User: The target is the C-terminal domain of Lactobacillus beta-galactosidase: MPNLAKFNSRVSIQIRKNKLEKYWFVQNFSDKEEKIELSCELVNLLEDVKDKGTVSLKPFESKVYTLCR
The starting nanobody, numbered sequentially along its chain, is: QVQLVESGGGLVQAGGSLTLSCVASGRTRAISTMGWFRQAPGKEREFVAAIRLSDGATNYADSVKGRFTISRDDAKNTVYLQMNSLKPEETAVYYCAAAYTDETLRDEDDYAYWGQGTQVTVSS

A model of the two together, with the target as the first chain:
């Protein structure tokens, strides 16, 4: 199962899904760089690329992920 | 890495009460949601209750609303499930689960860590 991990409470991860789609909304609420870990390759919707492994978020940055097709 | 250990299970008569505890240890600072699931013999594991740790928002399965209460003690990294008016059909292994998500999701696939389970037996 695809999953996202974070390392502190300054990063928020929210899921929206239906029977066809699943989205992860990731927000960095801190003034420092924060990291998340992706369990598998996911589509980074805002940047139109695929990310995997450890991903950084700039201060106050948001990212949106969905499943690869 | 997070470890979850349940306790408080046991034998109780129908109509009785029981409190389950789940202690989280390890890298718990990033855990944003904790919940309880249960699995009766021969059945699929089902959602019971969850709590979002940031604001205490709760979510309950319809079958337990009004009888079960999930709560937390942040200082002890502990979540509780108070079970009142227990019914024989609530006999099951109760599992504690934890997630990185800031939502009280009902889907077990969205939870990253699981305890070993504690047996609850409700006798008629």
């Amino acid at each position: 199962m695809p999953n996202l991990a974070k390392f502190n409470s300054r990063v928020s991860i929210q899921i929206r899904k239906n029977k066809l789609e699943k989205y992860w909304f990731v927000q960095n609420f801190s003034d420092k760089e924060e990291k998340i870990e992706l369990s598998c390759e996911l589509v980074n919707l805002l940047e139109d690329v695929k990310d995997k492994g450890t991903v950084s978020l700039k201060p106050f940055e948001s990212k949106v992920y969905t499943l690869c097709r | 890495q997070v470890q979850l250990v349940e306790s408080g299970g046991g034998l109780v008569q129908a109509g009785g009460s029981l409190t389950l505890s789940c202690v989280a240890s390890g890298r718990t600072r990033a855990i944003s949601t904790m919940g309880w699931f249960r699995q009766a013999p021969g059945k699929e594991r089902e959602f019971v209750a969850a709590i979002r740790l940031s604001d205490g928002a709760t979510n309950y399965a319809d079958s337990v609303k009004g009888r079960f209460t999930i709560s937390r003690d942040d200082a002890k990294n502990t979540v509780y499930l108070q079970m009142n008016s227990l019914k024989p059909e609530e006999t099951a292994v109760y599992y504690c689960a934890a997630a990185y998500t800031d939502e009280t999701l009902r889907d077990e696939d969205d939870y990253a860590y699981w305890g070993q389970g504690t047996q609850v037996t409700v006798s008629s």

Expert: All structures and binding effects here are computed predictions, not measurements.

User: Should I prioritize Glu103Asp when choosing which binders to make?

Expert: Yes, predicted binding rises. In the binder's CDR3 loop, Glu103 rests against target Gln14 and forms a salt bridge with Arg16. Aspartate keeps both and adds a hydrogen bond to the backbone of target Ile15, probably because its shorter side chain holds the acid within reach of that strand. This variant becomes the template for the next step.

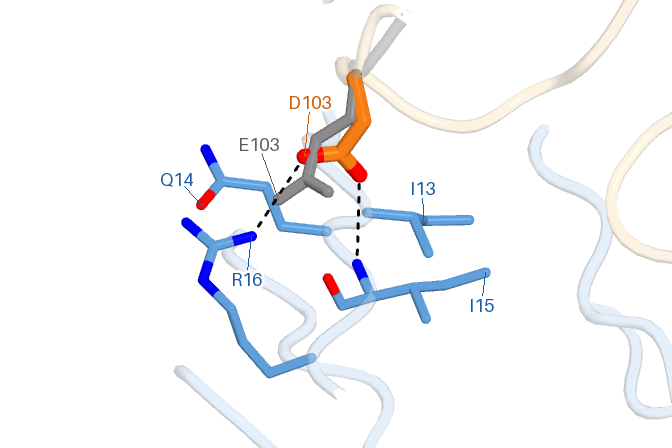
Glu103Asp beside target Gln14, Ile15 and Arg16, with the old side chain gray, the new one orange and target residues blue. Each close-up shows one of several predicted models, with close polar atoms joined by dashes; a bond that most other predictions lack is treated as absent in the text.

User: Would the Thr101Tyr variant bind better or worse than the template?

Expert: Much worse, by prediction. Thr101 in CDR3 sits against target Ile13 and Ile15, while the tyrosine variant has no reliable placement on the target. With no new contacts to inspect, the cause is unclear. The template stays.

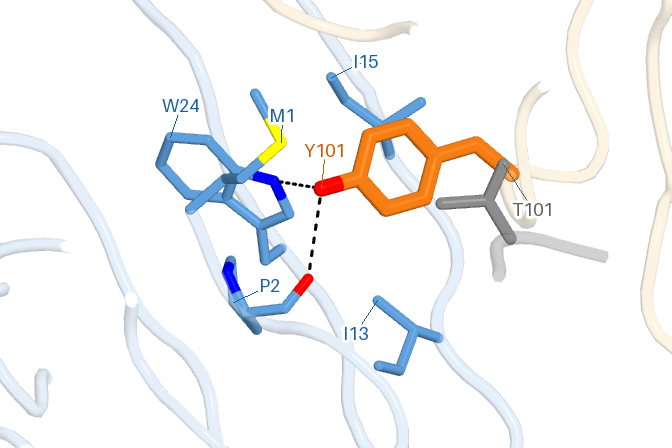
Thr101Tyr with target Ile13, Ile15 and Trp24.

User: Does Tyr100Ser undermine what the template already does well?

Expert: Yes, it severely weakens predicted binding. CDR3's Tyr100 lies against target Ala5 and Lys6, and its backbone hydrogen-bonds to Lys6. With serine, no dependable complex emerges. Such a small side chain presumably cannot replace the ring's packing surface.

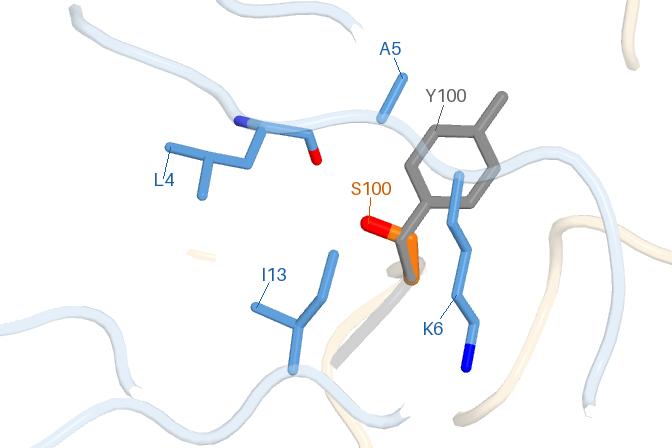
Tyr100Ser laid onto the template's pose, near target Ala5 and Lys6.

User: Should Tyr100Asn be a priority?

Expert: No, expected binding falls sharply, and the binding mode is again uncertain. Asparagine offers hydrogen-bonding groups, but probably too little surface to cover target Ala5 and Lys6 as tyrosine does.

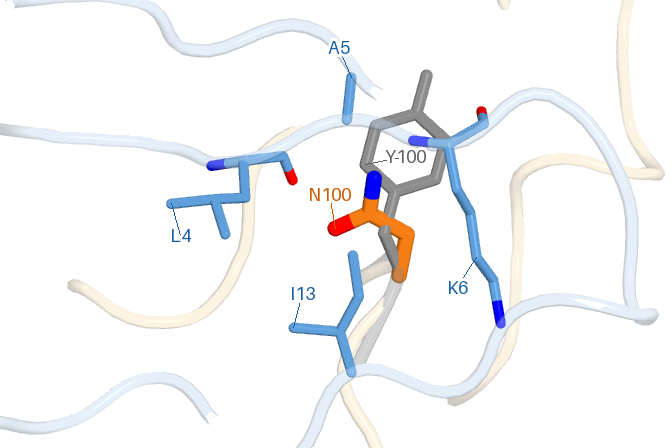
Tyr100Asn superimposed on the template's pose, with target Leu4, Ala5 and Lys6.

User: Would Asp110Lys bind better or worse?

Expert: Far worse in the model. Asp110, in CDR3, touches target Ile15 and makes salt bridges with Lys17 and Lys22. The lysine variant has no trustworthy docked position. Reversing the charge likely turns attraction to those target lysines into repulsion.

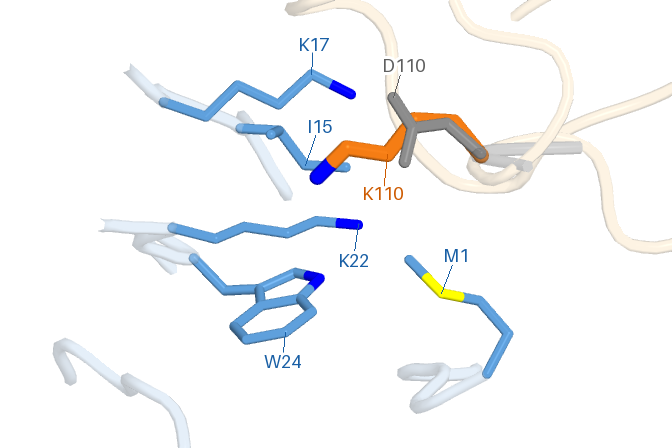
Asp110Lys laid onto the template's pose, beside target Ile15, Lys17 and Lys22.

User: Does Asp107Ile undercut the template?

Expert: Yes, the predicted loss is large. Asp107, also in CDR3, pairs with the positive charge of target Lys17. Isoleucine cannot form that salt bridge, which may be part of why this variant finds no convincing fit.

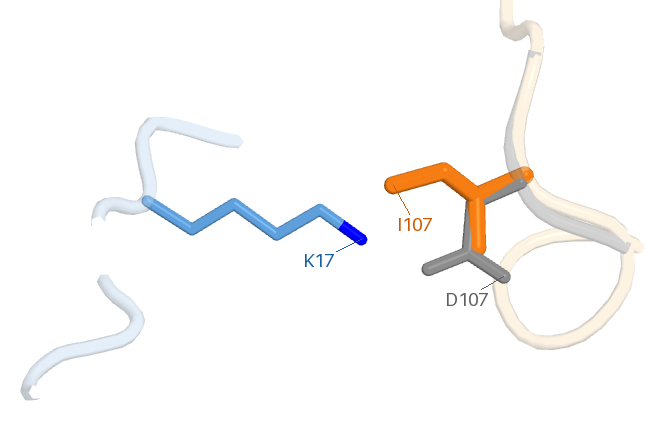
Asp107Ile overlaid on the template's pose, next to target Lys17.

User: Should I put Asp107Glu high on my list?

Expert: No, computed binding drops steeply. Glutamate keeps the salt bridge to target Lys17, so the contacts do not explain the loss. Charge alone seems insufficient here, and aspartate's shorter reach may matter. The template keeps Asp107.

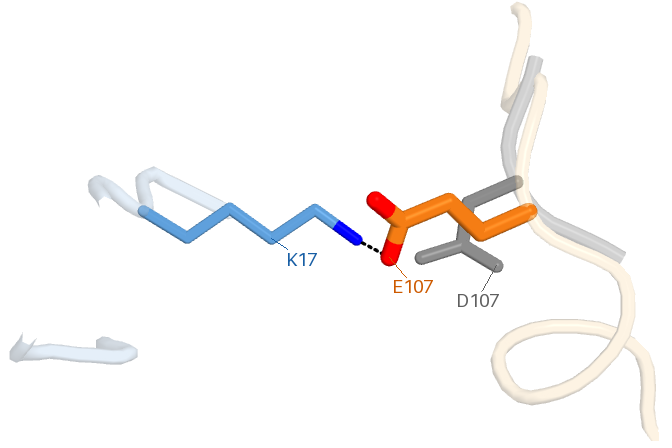
Asp107Glu next to target Lys17.

User: How would Tyr100Gln compare with the template?

Expert: It is predicted to bind much worse, with no well-defined complex. Glutamine reaches further than serine or asparagine, but a flexible amide is probably a poor substitute for a flat ring against target Ala5 and Lys6.

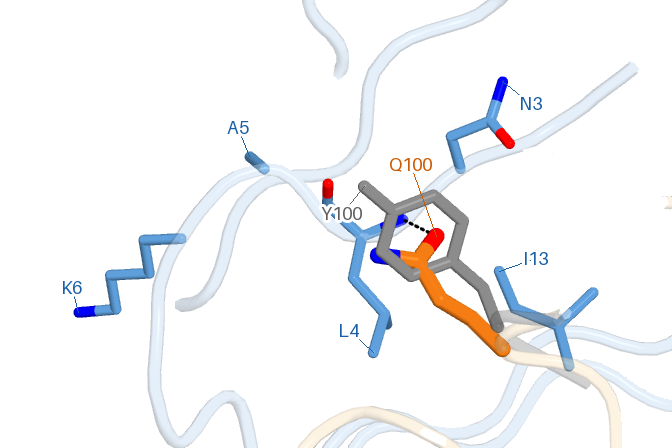
Tyr100Gln with target Leu4, Ala5 and Lys6.

User: Does Ala30Ile undermine the template's hold on the target?

Expert: Yes, modelled binding is far weaker. Ala30, in the binder's CDR1 loop, nestles against target Lys6, Phe7 and Asn8. Isoleucine still touches Lys6 and Phe7 but loses Asn8. Its branched bulk may keep the loops from sitting as closely together, so Ala30 stays.

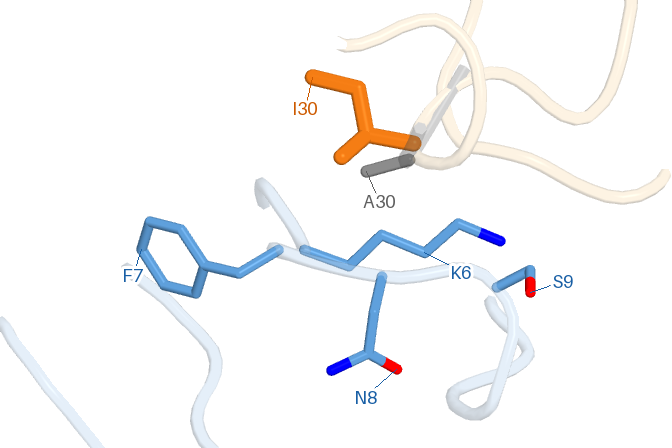
Ala30Ile against target Lys6, Phe7 and Asn8.

User: Is Ser32Leu worth prioritizing?

Expert: No, predicted binding falls a long way. Ser32 in CDR1 hydrogen-bonds to target Lys6, whereas the leucine variant cannot be placed with confidence. Leucine is larger and has no hydroxyl, and either difference could disturb this polar contact.

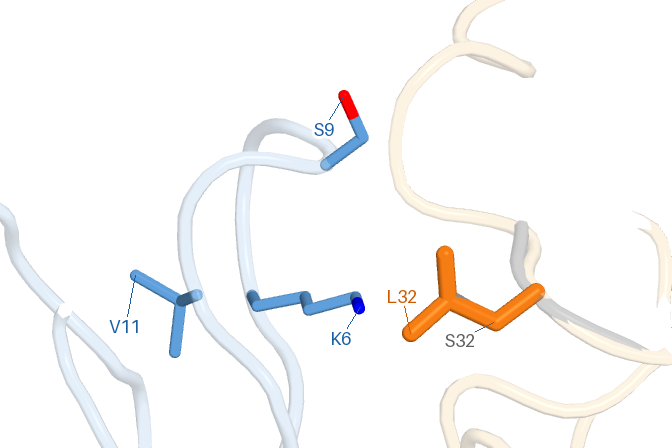
Ser32Leu laid onto the template's pose, near target Lys6, Ser9 and Val11.

User: Would the Tyr100Trp variant bind better or worse?

Expert: Worse, according to the prediction, though less drastically than the earlier replacements at this position. Tryptophan keeps the contact with target Ala5 and the backbone hydrogen bond to Lys6. It reaches Pro2 and Leu4 but stops packing against Lys6, and binder Ala30 loses touch with target Asn8. The larger ring seems to preserve the binding mode while shifting the fit unfavorably. Tyr100 remains.

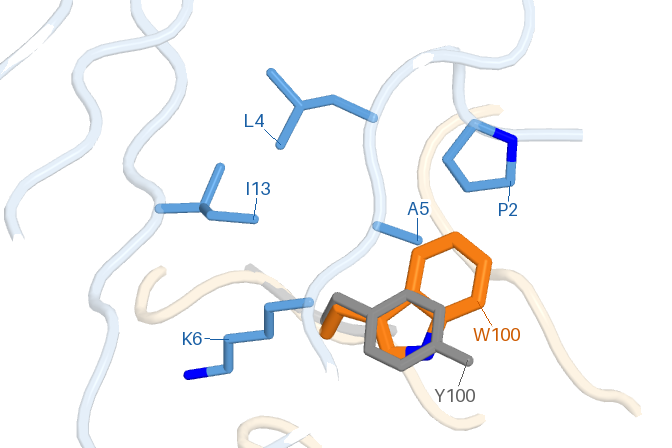
Tyr100Trp among target Pro2, Leu4, Ala5 and Lys6.

User: Does Tyr100Phe compromise the template?

Expert: Yes, expected binding is much weaker, and no reliable arrangement appears. Phenylalanine lacks only tyrosine's hydroxyl, and the template's hydrogen bond to target Lys6 comes from the backbone, so the contacts leave this unexplained. A ring alone is apparently not enough. A polar group on it, which tryptophan also has, may help.

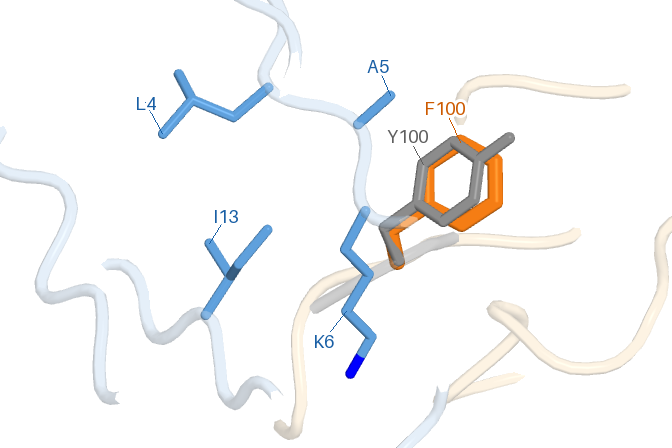
Tyr100Phe superimposed on the template's pose, near target Ala5 and Lys6.

User: Should I prioritize Tyr100Glu?

Expert: No, computed binding declines sharply, leaving the pose uncertain. An acid might look like a natural partner for target Lys6, but tyrosine's role there includes packing, which a negative charge apparently cannot replace.

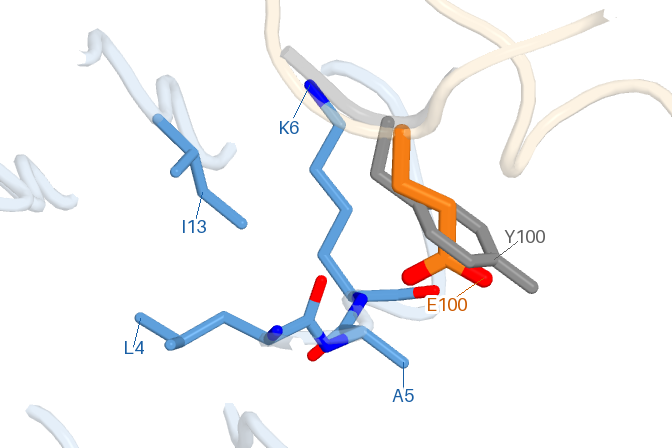
Tyr100Glu overlaid on the template's pose, with target Ala5, Lys6 and Ile13.

User: Would Arg29Asp bind better or worse than the template?

Expert: Better, by prediction. Arg29 in CDR1 only grazes target Asn8 and Ser9, while Asp29 makes a backbone-to-backbone hydrogen bond with Ser9. The gain comes even though binder Ala30 loses target Asn8 and binder Asp102 gives up a hydrogen bond to the backbone of target Ile13.

Because the new bond uses main-chain atoms, the side chain's effect is probably indirect. A shorter, acidic residue may let CDR1 settle differently against this positively charged face. The template now carries Arg29Asp and Glu103Asp.

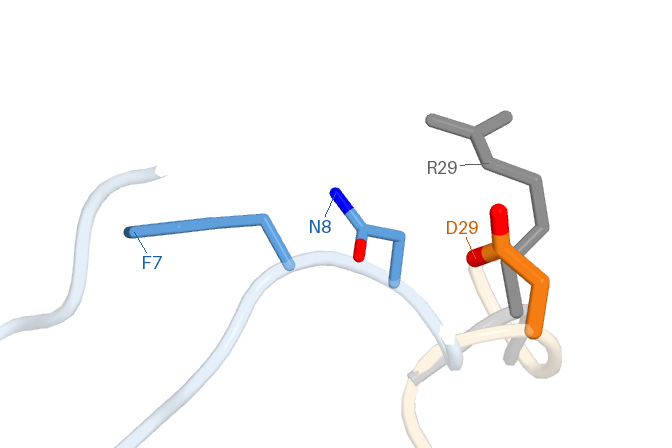
Arg29Asp near target Phe7 and Asn8.

User: Does Ser32Ile undermine this template?

Expert: Yes, predicted binding suffers greatly. The template's Ser32 still hydrogen-bonds to target Lys6, and isoleucine, like leucine, yields no credible complex. Together they suggest that this spot needs something small and polar.

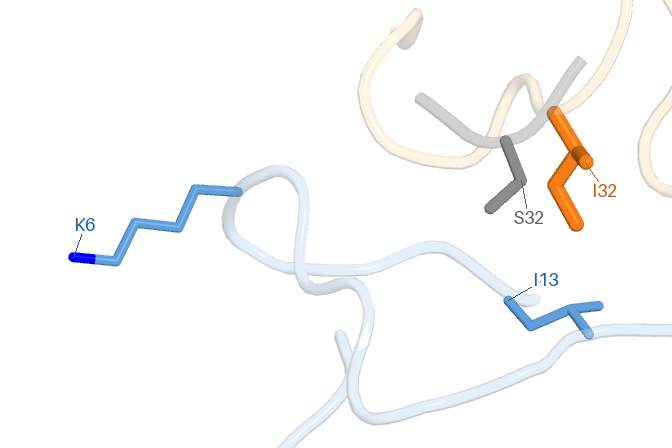
Ser32Ile with target Lys6 and Ile13.

User: Should Asp110Asn be among the binders I make first?

Expert: No, modelled binding falls heavily, and the placement becomes unreliable. Asparagine is about the size of aspartate but cannot form its salt bridges with target Lys17 and Lys22. Since both neutralizing and reversing the charge are costly, the negative charge itself appears to matter.

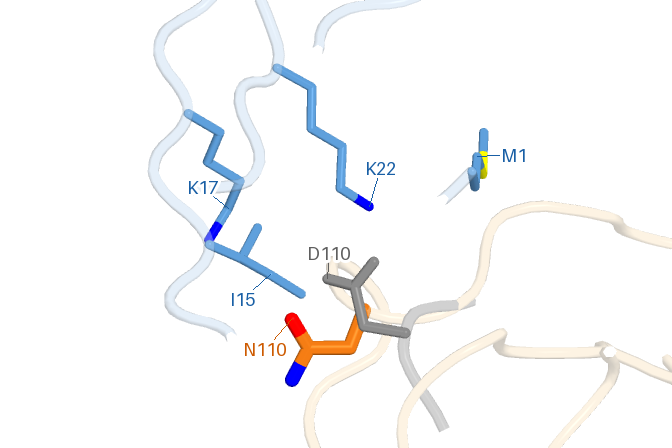
Asp110Asn beside target Ile15, Lys17 and Lys22.

User: On the current template, would Thr101Tyr bind better or worse?

Expert: Far better, in the prediction. Tyrosine keeps threonine's packing against target Ile13 and Ile15 and extends it to Asn3, Leu4 and Trp24. It also hydrogen-bonds to Asn3, Trp24 and the backbone of Leu4. A ring tipped with a hydroxyl seems well suited to this hydrophobic patch with polar edges.

Elsewhere, binder Asp29 gains a hydrogen bond to the backbone of target Ser9, binder Leu105 meets target Ile15, and the backbone of binder Asp109 bonds to target Asn3. Target Lys6 loses its backbone hydrogen bond from binder Tyr100 and its salt bridge with binder Asp102.

The same mutation fares badly in the earlier step, and the only difference between those templates is Arg29Asp. The benefit therefore seems to depend on that change, although the contacts do not show how. Thr101Tyr joins the template.

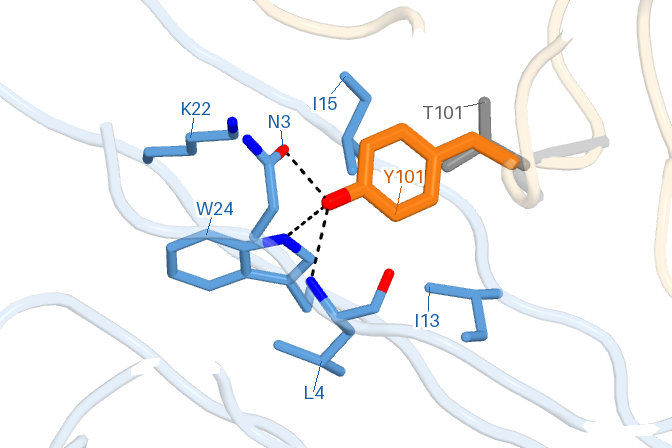
Thr101Tyr among target Asn3, Leu4, Ile13, Ile15 and Trp24.

User: Which design comes out best overall?

Expert: The one combining Arg29Asp, Thr101Tyr and Glu103Asp. It is predicted to bind far better than the starting nanobody, with a confidently modelled interface.

Its sequence is: QVQLVESGGGLVQAGGSLTLSCVASGRTDAISTMGWFRQAPGKEREFVAAIRLSDGATNYADSVKGRFTISRDDAKNTVYLQMNSLKPEETAVYYCAAAYYDDTLRDEDDYAYWGQGTQVTVSS

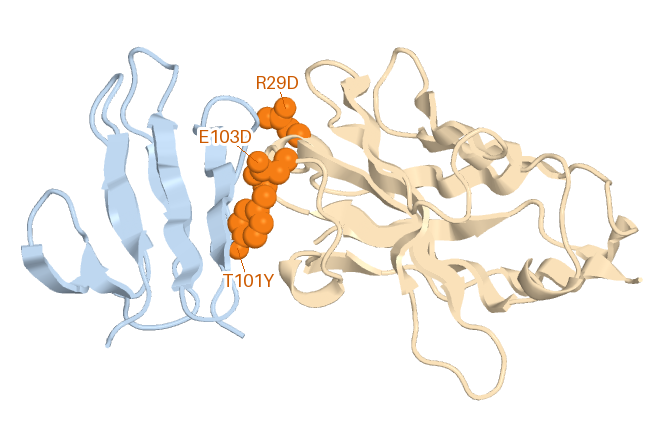
The whole final complex, with the target pale blue, the binder pale orange and the side chains that differ from the start as orange spheres.

User: What does this target want from a binder?

Expert: The predictions favor an acidic CDR3 facing the target's positive charges: Asp103 with target Arg16, Asp107 with Lys17, and Asp110 with Lys17 and Lys22. Length matters too, as aspartate outperforms glutamate at both 103 and 107. Binder Asp102, Leu105 and Asp109 also make contact, but no mutation tests them.

For packing, they favor Tyr100 against target Ala5 and Lys6, and Tyr101 across Ile13, Ile15 and Trp24, provided Asp29 accompanies it. In CDR1 they favor short side chains: Asp29 at target Asn8 and Ser9, Ala30 against Lys6 and Phe7, and Ser32 bonding to Lys6.

They argue against bulky hydrophobic residues at binder positions 30 and 32, removing the charge at 107 or 110, and replacing Tyr100, even with another aromatic. They also suggest retrying a rejected mutation once the template has changed.